# Mutating a nanobody against a DUF5655 protein

The target is a DUF5655 domain-containing protein from Pedobacter quisquiliarum.

Target sequence: MTNMVFNDPQLAEFLSRKSAHSKLLLAHLVSAFDEIGEVHVHATKTMVGFRRRRNFAYIIQFGKGFIDFLLPFKEPFEDNLCFRKISQLPGEQTYNHHIRIMAAEDINEEVRFYMQKAYGLAD

Starting nanobody, numbered sequentially like the target: QVQLQESGGGLVQAGGSLRLSCAASGSISRPKVMGWYRQAPGKQRELVAVIQRIFEIYADSVKGRFTISRDNAKNTVYLQMDSLRPEDTAVYYCNAKKSYFSPEDYWGQGTQVTVSS

The two are predicted to dock like this:
Amino acid sequence: MTNMVFNDPQLAEFLSRKSAHSKLLLAHLVSAFDEIGEVHVHATKTMVGFRRRRNFAYIIQFGKGFIDFLLPFKEPFEDNLCFRKISQLPGEQTYNHHIRIMAAEDINEEVRFYMQKAYGLAD
Amino acid sequence: QVQLQESGGGLVQAGGSLRLSCAASGSISRPKVMGWYRQAPGKQRELVAVIQRIFEIYADSVKGRFTISRDNAKNTVYLQMDSLRPEDTAVYYCNAKKSYFSPEDYWGQGTQVTVSS
């Protein structure tokens, strides 16, 4: 019944071969960011980026039943269940916090808290 | 809170066109999601089209005939309805949401569209 048409040509082309489920997860993630504030969504060659003045979040992989997205911060927020791993960029004081979303409910209060934090820091 | 004002409904012959408009106003931030739903007599209200920052959604029954668009400067959403059919006869309602999956939304009063055979 429902047809989802992406209205930015570069984003539409990037998503054209991704699974229906992973595109639905993207819609859930965008909806969550819309509750927080104004965000520009764009495709690069390999990723989907989320930007205010600068990028503050990325989807780095669209799987058949999941998306992997990351939040870069200047400090590691260890001992949080929502992060499947934290990686440090070489030569930088930036820690990429990785979250796997397989269903809408994986965007829970903890994930939303860190989404809000990343959004606020990108002002 | 958001107030929605619809216009553009009326009576038209099959094969004709109508353009619906819905202007949003209020003291709260501009809604991120706007759209059109319709309800025919004796039927449940159904989605017609929705527009959001990165995607648009159309019901299968209107795909290729209806086009949703938005003028952010005027905070107004439009529904261009072409190749109208008698089964498109319904009250058309404008809807606005903060986000696509938000349970909280706002509705217009509805505008009647009648397509004669």

All structures and effects described here are model predictions, untested by experiment.

## K32R and F101R

Problem: What happens when arginine replaces both Lys32 in the binder's CDR1 and Phe101 in its CDR3?

Solution: K32R with F101R scores far below the parent sequence. Lys32 lies against target Asp34, hydrogen-bonds to its backbone and forms a salt bridge with target Glu38, while Phe101 rests on target His28. The mutant cannot be placed reliably, so its contacts are unknown and neither mutation can be singled out.

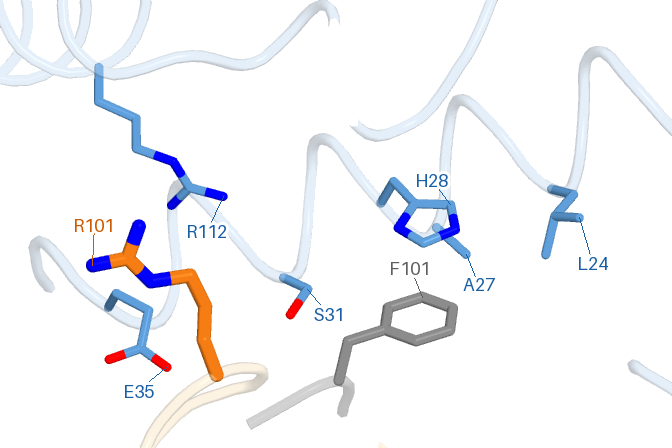
F101R near target Ala27, His28 and Ser31, with the old side chain gray, the new one orange and target residues blue. The close-ups each come from a single predicted structure, whose polar contacts are dashed; the text counts only contacts that most of the models share.

## E56M

Problem: How does methionine compare with Glu56 in the binder's CDR2?

Solution: E56M leaves predicted affinity about the same and is not kept. Both residues make a main-chain hydrogen bond with target Val5. Methionine adds packing against target Val5 and Asn7, without evident benefit.

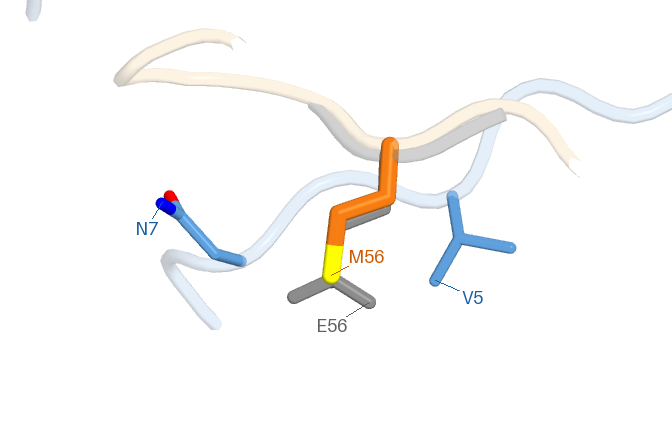
E56M beside target Val5 and Asn7.

## R30Y and S99Y

Problem: What do tyrosines do at binder positions 30 in CDR1 and 99 in CDR3?

Solution: The predicted effect of R30Y with S99Y is neutral, and the parent sequence stays. Neither residue at position 30 has a lasting target contact. Ser99 touches and hydrogen-bonds to target Glu35, whereas Tyr99 lies against target Asp34 and Glu35 without that bond, perhaps an even trade.

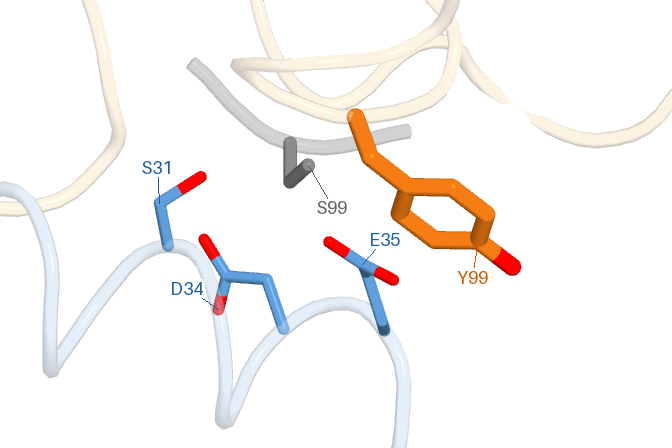
S99Y beside target Ser31, Asp34 and Glu35.

## Y58R

Problem: Does a positive charge in place of the binder's CDR2 Tyr58 matter?

Solution: Y58R scores about level with the parent sequence and is set aside. The main-chain hydrogen bond with target Asn3 survives, plausibly because it needs no particular side chain.

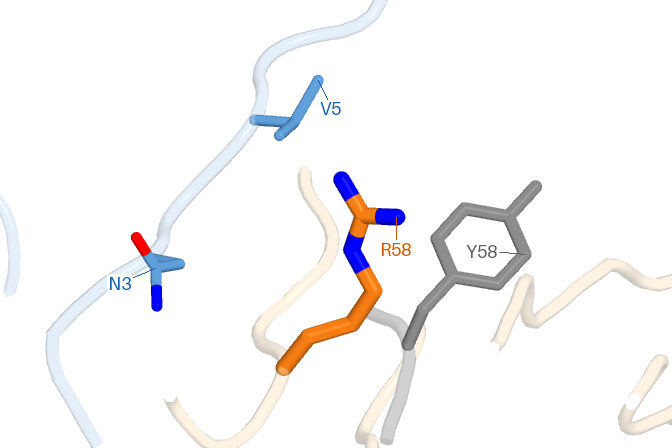
Y58R beside target Asn3 and Val5.

## Y58F

Problem: What if binder Tyr58 loses its hydroxyl group?

Solution: Y58F is expected neither to help nor to hurt, and is not adopted. Phe58 still bonds to target Asn3 through its own backbone, so the hydroxyl appears dispensable.

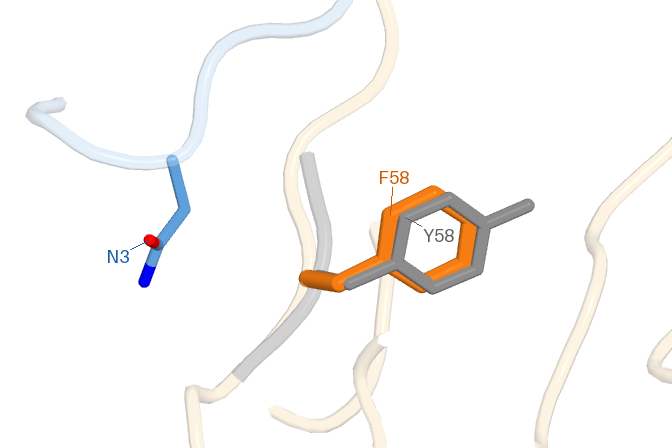
Y58F beside target Asn3.

## E56M and Y100F

Problem: How does the binder fare with Met56 in CDR2 and phenylalanine replacing Tyr100 in CDR3?

Solution: With E56M and Y100F, predicted affinity rises, and this mutant becomes the parent sequence. Met56 keeps the main-chain bond to target Val5 and adds packing on target Val5 and Asn7. Where Tyr100 only grazes target Ser31, Phe100 bonds to it through its backbone and also meets target Met1. Since E56M alone is neutral, the gain seems to require Y100F, by itself or in combination.

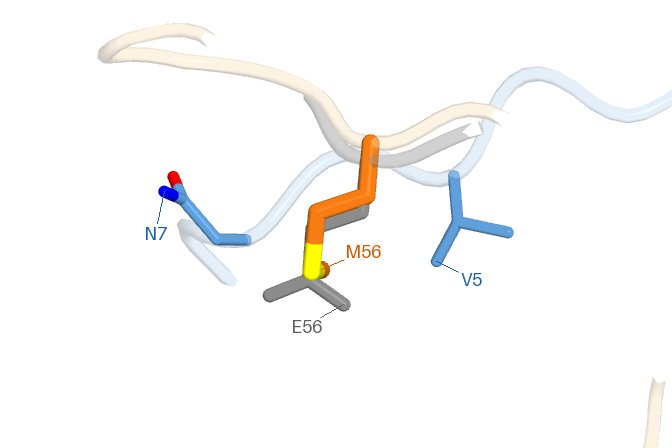
E56M next to target Val5 and Asn7.

## K32T and I57H

Problem: What follows from threonine at binder position 32 and histidine at CDR2 position 57?

Solution: The predicted effect of K32T with I57H is strongly negative. In the parent sequence, Lys32 touches target Asp34 and pairs with target Glu38, and Ile57 sits against target Met1 and Met4. Losing either the charge or the nonpolar contact could matter, but the mutant has no dependable binding arrangement to inspect.

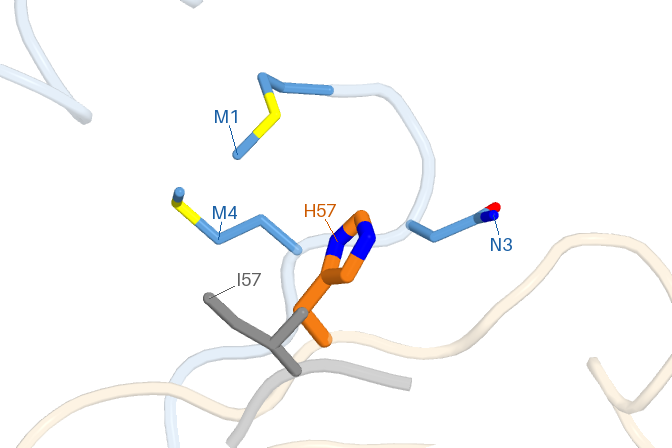
I57H near target Met1, Asn3 and Met4.

## R53H and S99V

Problem: Suppose the binder's CDR2 Arg53 becomes histidine and its CDR3 Ser99 becomes valine. What changes?

Solution: R53H with S99V scores far above the parent sequence and replaces it. Arg53 forms a salt bridge with target Asp34 and bonds to the backbone of target Val39. His53 instead hydrogen-bonds to that aspartate and packs against that valine, keeping its backbone bond to target Asn7. Val99 gives up serine's hydrogen bonds to target Ser31 and Glu35 and lies against target Asp34 and Glu35.

The gain comes despite losses elsewhere, including the salt bridge from binder Lys32 to target Glu38. Compact packing may suit this helix end better than solvent-exposed polar bonds, though neither mutation is tested alone.

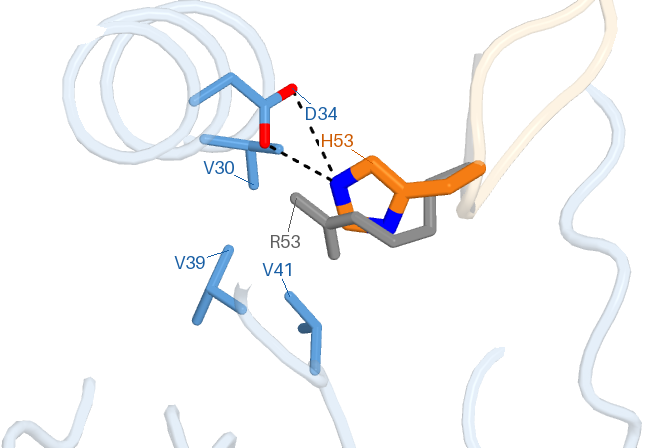
R53H among target Val30, Asp34, Val39 and Val41.

## K32R and I57H

Problem: What if binder position 32 keeps its charge as arginine while Ile57 becomes histidine?

Solution: K32R with I57H is expected to hurt badly. Lys32 now hydrogen-bonds to the target backbone at Asp34 and Gly37, and Ile57 contacts target Thr2 and Met4. No trustworthy placement emerges for the mutant. Keeping the charge is not enough in this pairing, but either mutation could be responsible.

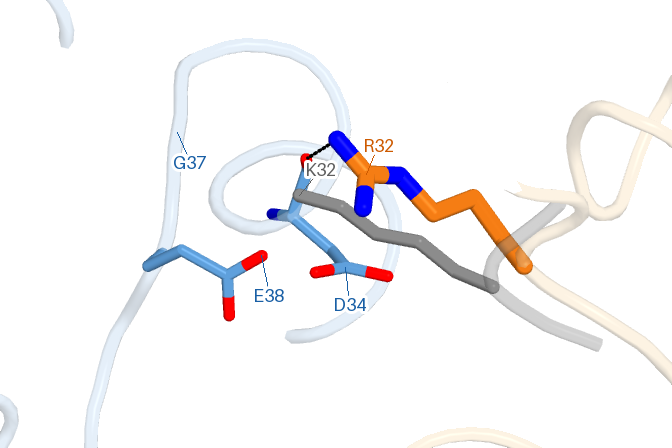
K32R near target Asp34, Gly37 and Glu38.

## F100S and F101W

Problem: How does the binder's CDR3 respond to serine at position 100 and tryptophan at 101?

Solution: Predicted affinity falls sharply with F100S and F101W. Phe100 only brushes target Ser31 in this parent sequence, but Phe101 covers target Leu24, Ala27, His28 and Ser31. Both new residues hydrogen-bond to target Glu35 instead, leaving that helical patch, and binder Lys32 loses its bonds to the target backbone. Tryptophan may be too large for the patch, or serine may reshape the loop.

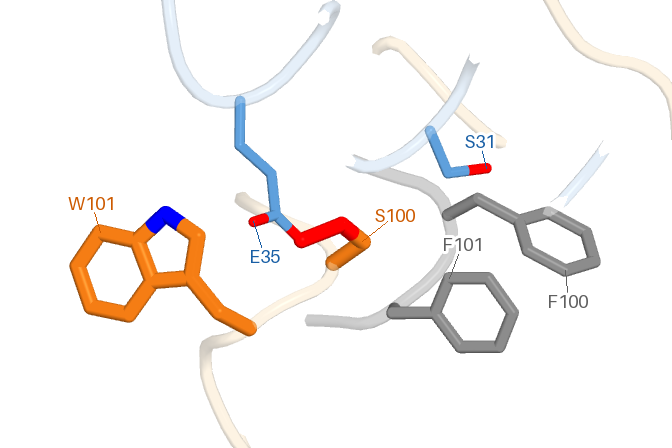
F100S and F101W near target Ser31 and Glu35.

## I54H and F101L

Problem: What comes of histidine at the binder's CDR2 position 54 together with leucine at 101?

Solution: I54H with F101L scores far below the parent sequence. Ile54 nestles among target Leu11, Val30 and Val41. His54 retains the main-chain bond with target Asn7 but packs against target Val30, Asp34 and Val39. Leu101 touches target His28 and Ala104, losing the rest of phenylalanine's helix contacts. A polar ring probably suits the hydrophobic site poorly, although the smaller side chain at 101 may share the blame.

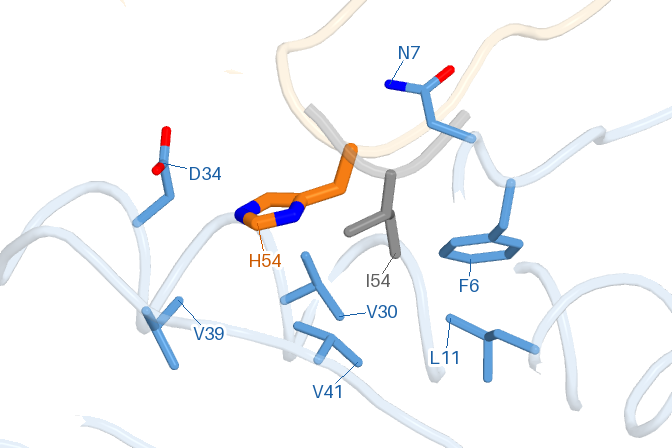
I54H among target Leu11, Val30, Asp34, Val39 and Val41.

## Y58W and V99T

Problem: What is the effect of tryptophan at binder position 58 and threonine at 99?

Solution: Y58W with V99T makes little predicted difference, so the parent sequence stands. Trp58 keeps the main-chain bond with target Asn3 but loses tyrosine's contact with target Val5. Thr99, similar to valine in shape, preserves the packing on target Asp34 and Glu35 and adds a hydrogen bond to target Ser31.

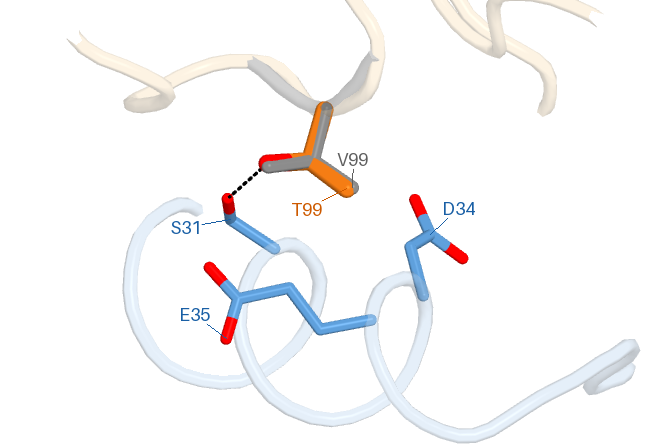
V99T beside target Ser31, Asp34 and Glu35.

## V33R

Problem: How does arginine perform in place of Val33 in the binder's CDR1?

Solution: V33R has a large negative predicted effect. Neither residue contacts the target consistently, so direct contacts do not explain it. However, binder Lys32 loses its packing on target Asp34 and its bond to target Gly37, and binder Ile54 loses target Val30. The long, charged side chain may disturb the neighboring loops.

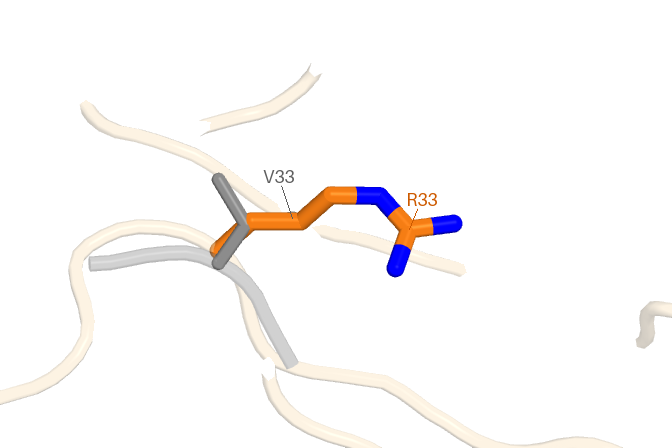
V33R in the binder, with no target residue close enough to be drawn.

## Q52A

Problem: What happens when the binder's CDR2 Gln52 is shortened to alanine?

Solution: Q52A is expected to help, and it joins the parent sequence. Glutamine's hydrogen bond to target Asp34 disappears, and alanine only skims target Asn7. Meanwhile binder Lys32 gains a salt bridge to target Asp34, and binder His53 settles against target Val30 and Asp34. Some contacts lapse, including binder Ile57 with target Met4. The smaller residue plausibly gives its neighbors better access to the aspartate.

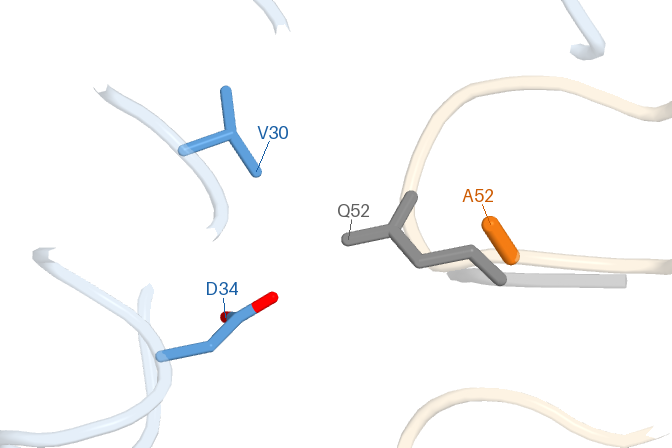
Q52A near target Val30 and Asp34.

## K32Y and I57L

Problem: How do tyrosine at binder position 32 and leucine at 57 compare with the parent sequence?

Solution: With K32Y and I57L, predicted affinity falls steeply. Lys32 forms salt bridges with target Asp34 and Glu38, whereas Tyr32 finds no stable partner. The nanobody docks differently, and position 57 moves from the fringe of target Met1 and Asn3 to target Lys23. Lost charge pairing is a likely cause, though it is not isolated.

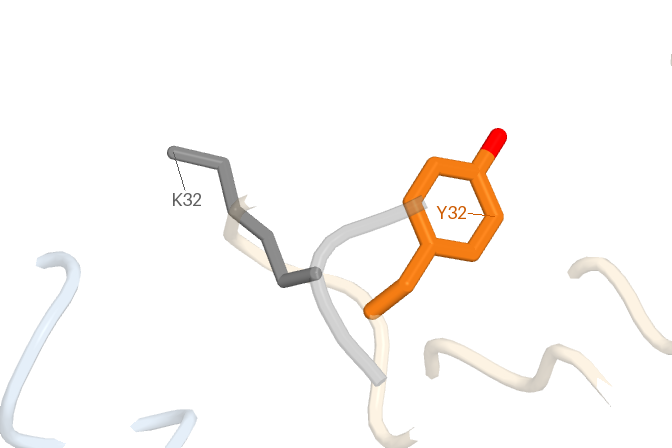
K32Y in the binder, with no target residue drawn.

## M56V and F101M

Problem: What results from valine at binder position 56 and methionine at 101?

Solution: M56V with F101M is expected to hurt considerably. Val56 retains the main-chain bond while its packing shifts from target Asn7 to Val5. Met101 still contacts target His28 and Ser31 but loses Ala27, which binder Phe100 picks up. Binder Lys32 also loses its salt bridge to target Asp34. These modest changes explain the drop only partly; a flat ring may fit the helix better than a flexible chain.

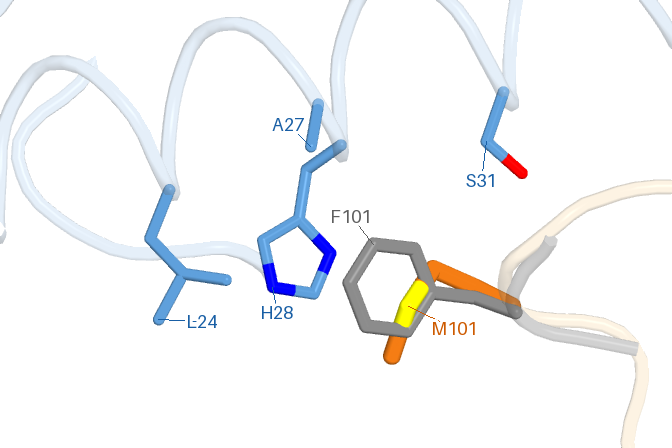
F101M beside target Leu24, Ala27, His28 and Ser31.

## F55S and K98E

Problem: What if the binder's CDR2 Phe55 becomes serine and its CDR3 Lys98 becomes glutamate?

Solution: F55S with K98E scores far below the parent sequence. Phe55 spans target Met4, Phe6 and Ala27, of which serine reaches only Met4, and the salt bridge from binder Lys32 to target Asp34 goes too. Position 98 has no persistent target contact in either form. Lost hydrophobic packing is a reasonable explanation, but glutamate could also be repelled by the target's acidic patch.

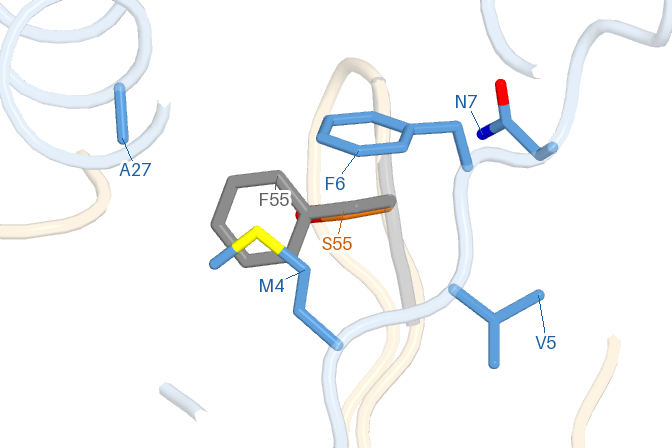
F55S near target Met4, Phe6 and Ala27.

## The design with Q52A, R53H, E56M, S99V and Y100F

The best design carries these five mutations, scores far above the starting nanobody and has a confidently predicted interface.

Final sequence: QVQLQESGGGLVQAGGSLRLSCAASGSISRPKVMGWYRQAPGKQRELVAVIAHIFMIYADSVKGRFTISRDNAKNTVYLQMDSLRPEDTAVYYCNAKKVFFSPEDYWGQGTQVTVSS

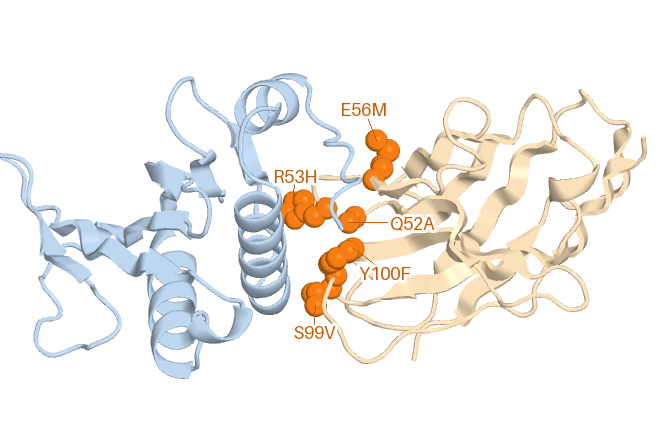
The final complex, with the target pale blue, the binder pale orange and the side chains that differ from the start as orange spheres.

The predictions favor a binder whose CDR2 pairs its backbone with the target's N-terminal loop and supplies hydrophobic side chains: Ile54 for target Phe6, Leu11, Leu26 and Val41, and Phe55 for target Met4, Phe6 and Ala27. In CDR3 they favor Phe101 against the target helix at Ala27, His28 and Ser31, with Phe100 beside it.

Around target Asp34, Glu35 and Glu38, the preferred binder combination is a positive Lys32, a small Ala52, a His53 that both packs and hydrogen-bonds, and a compact valine or threonine at 99. Binder position 58 is permissive, accepting arginine and several aromatic residues.

The predictions argue against arginine at binder position 33, polar residues at 54 or 55, and replacing Lys32, Ile57 or Phe101. Only the warning about position 33 rests on a single mutation; the others come from pairs whose individual effects remain uncertain.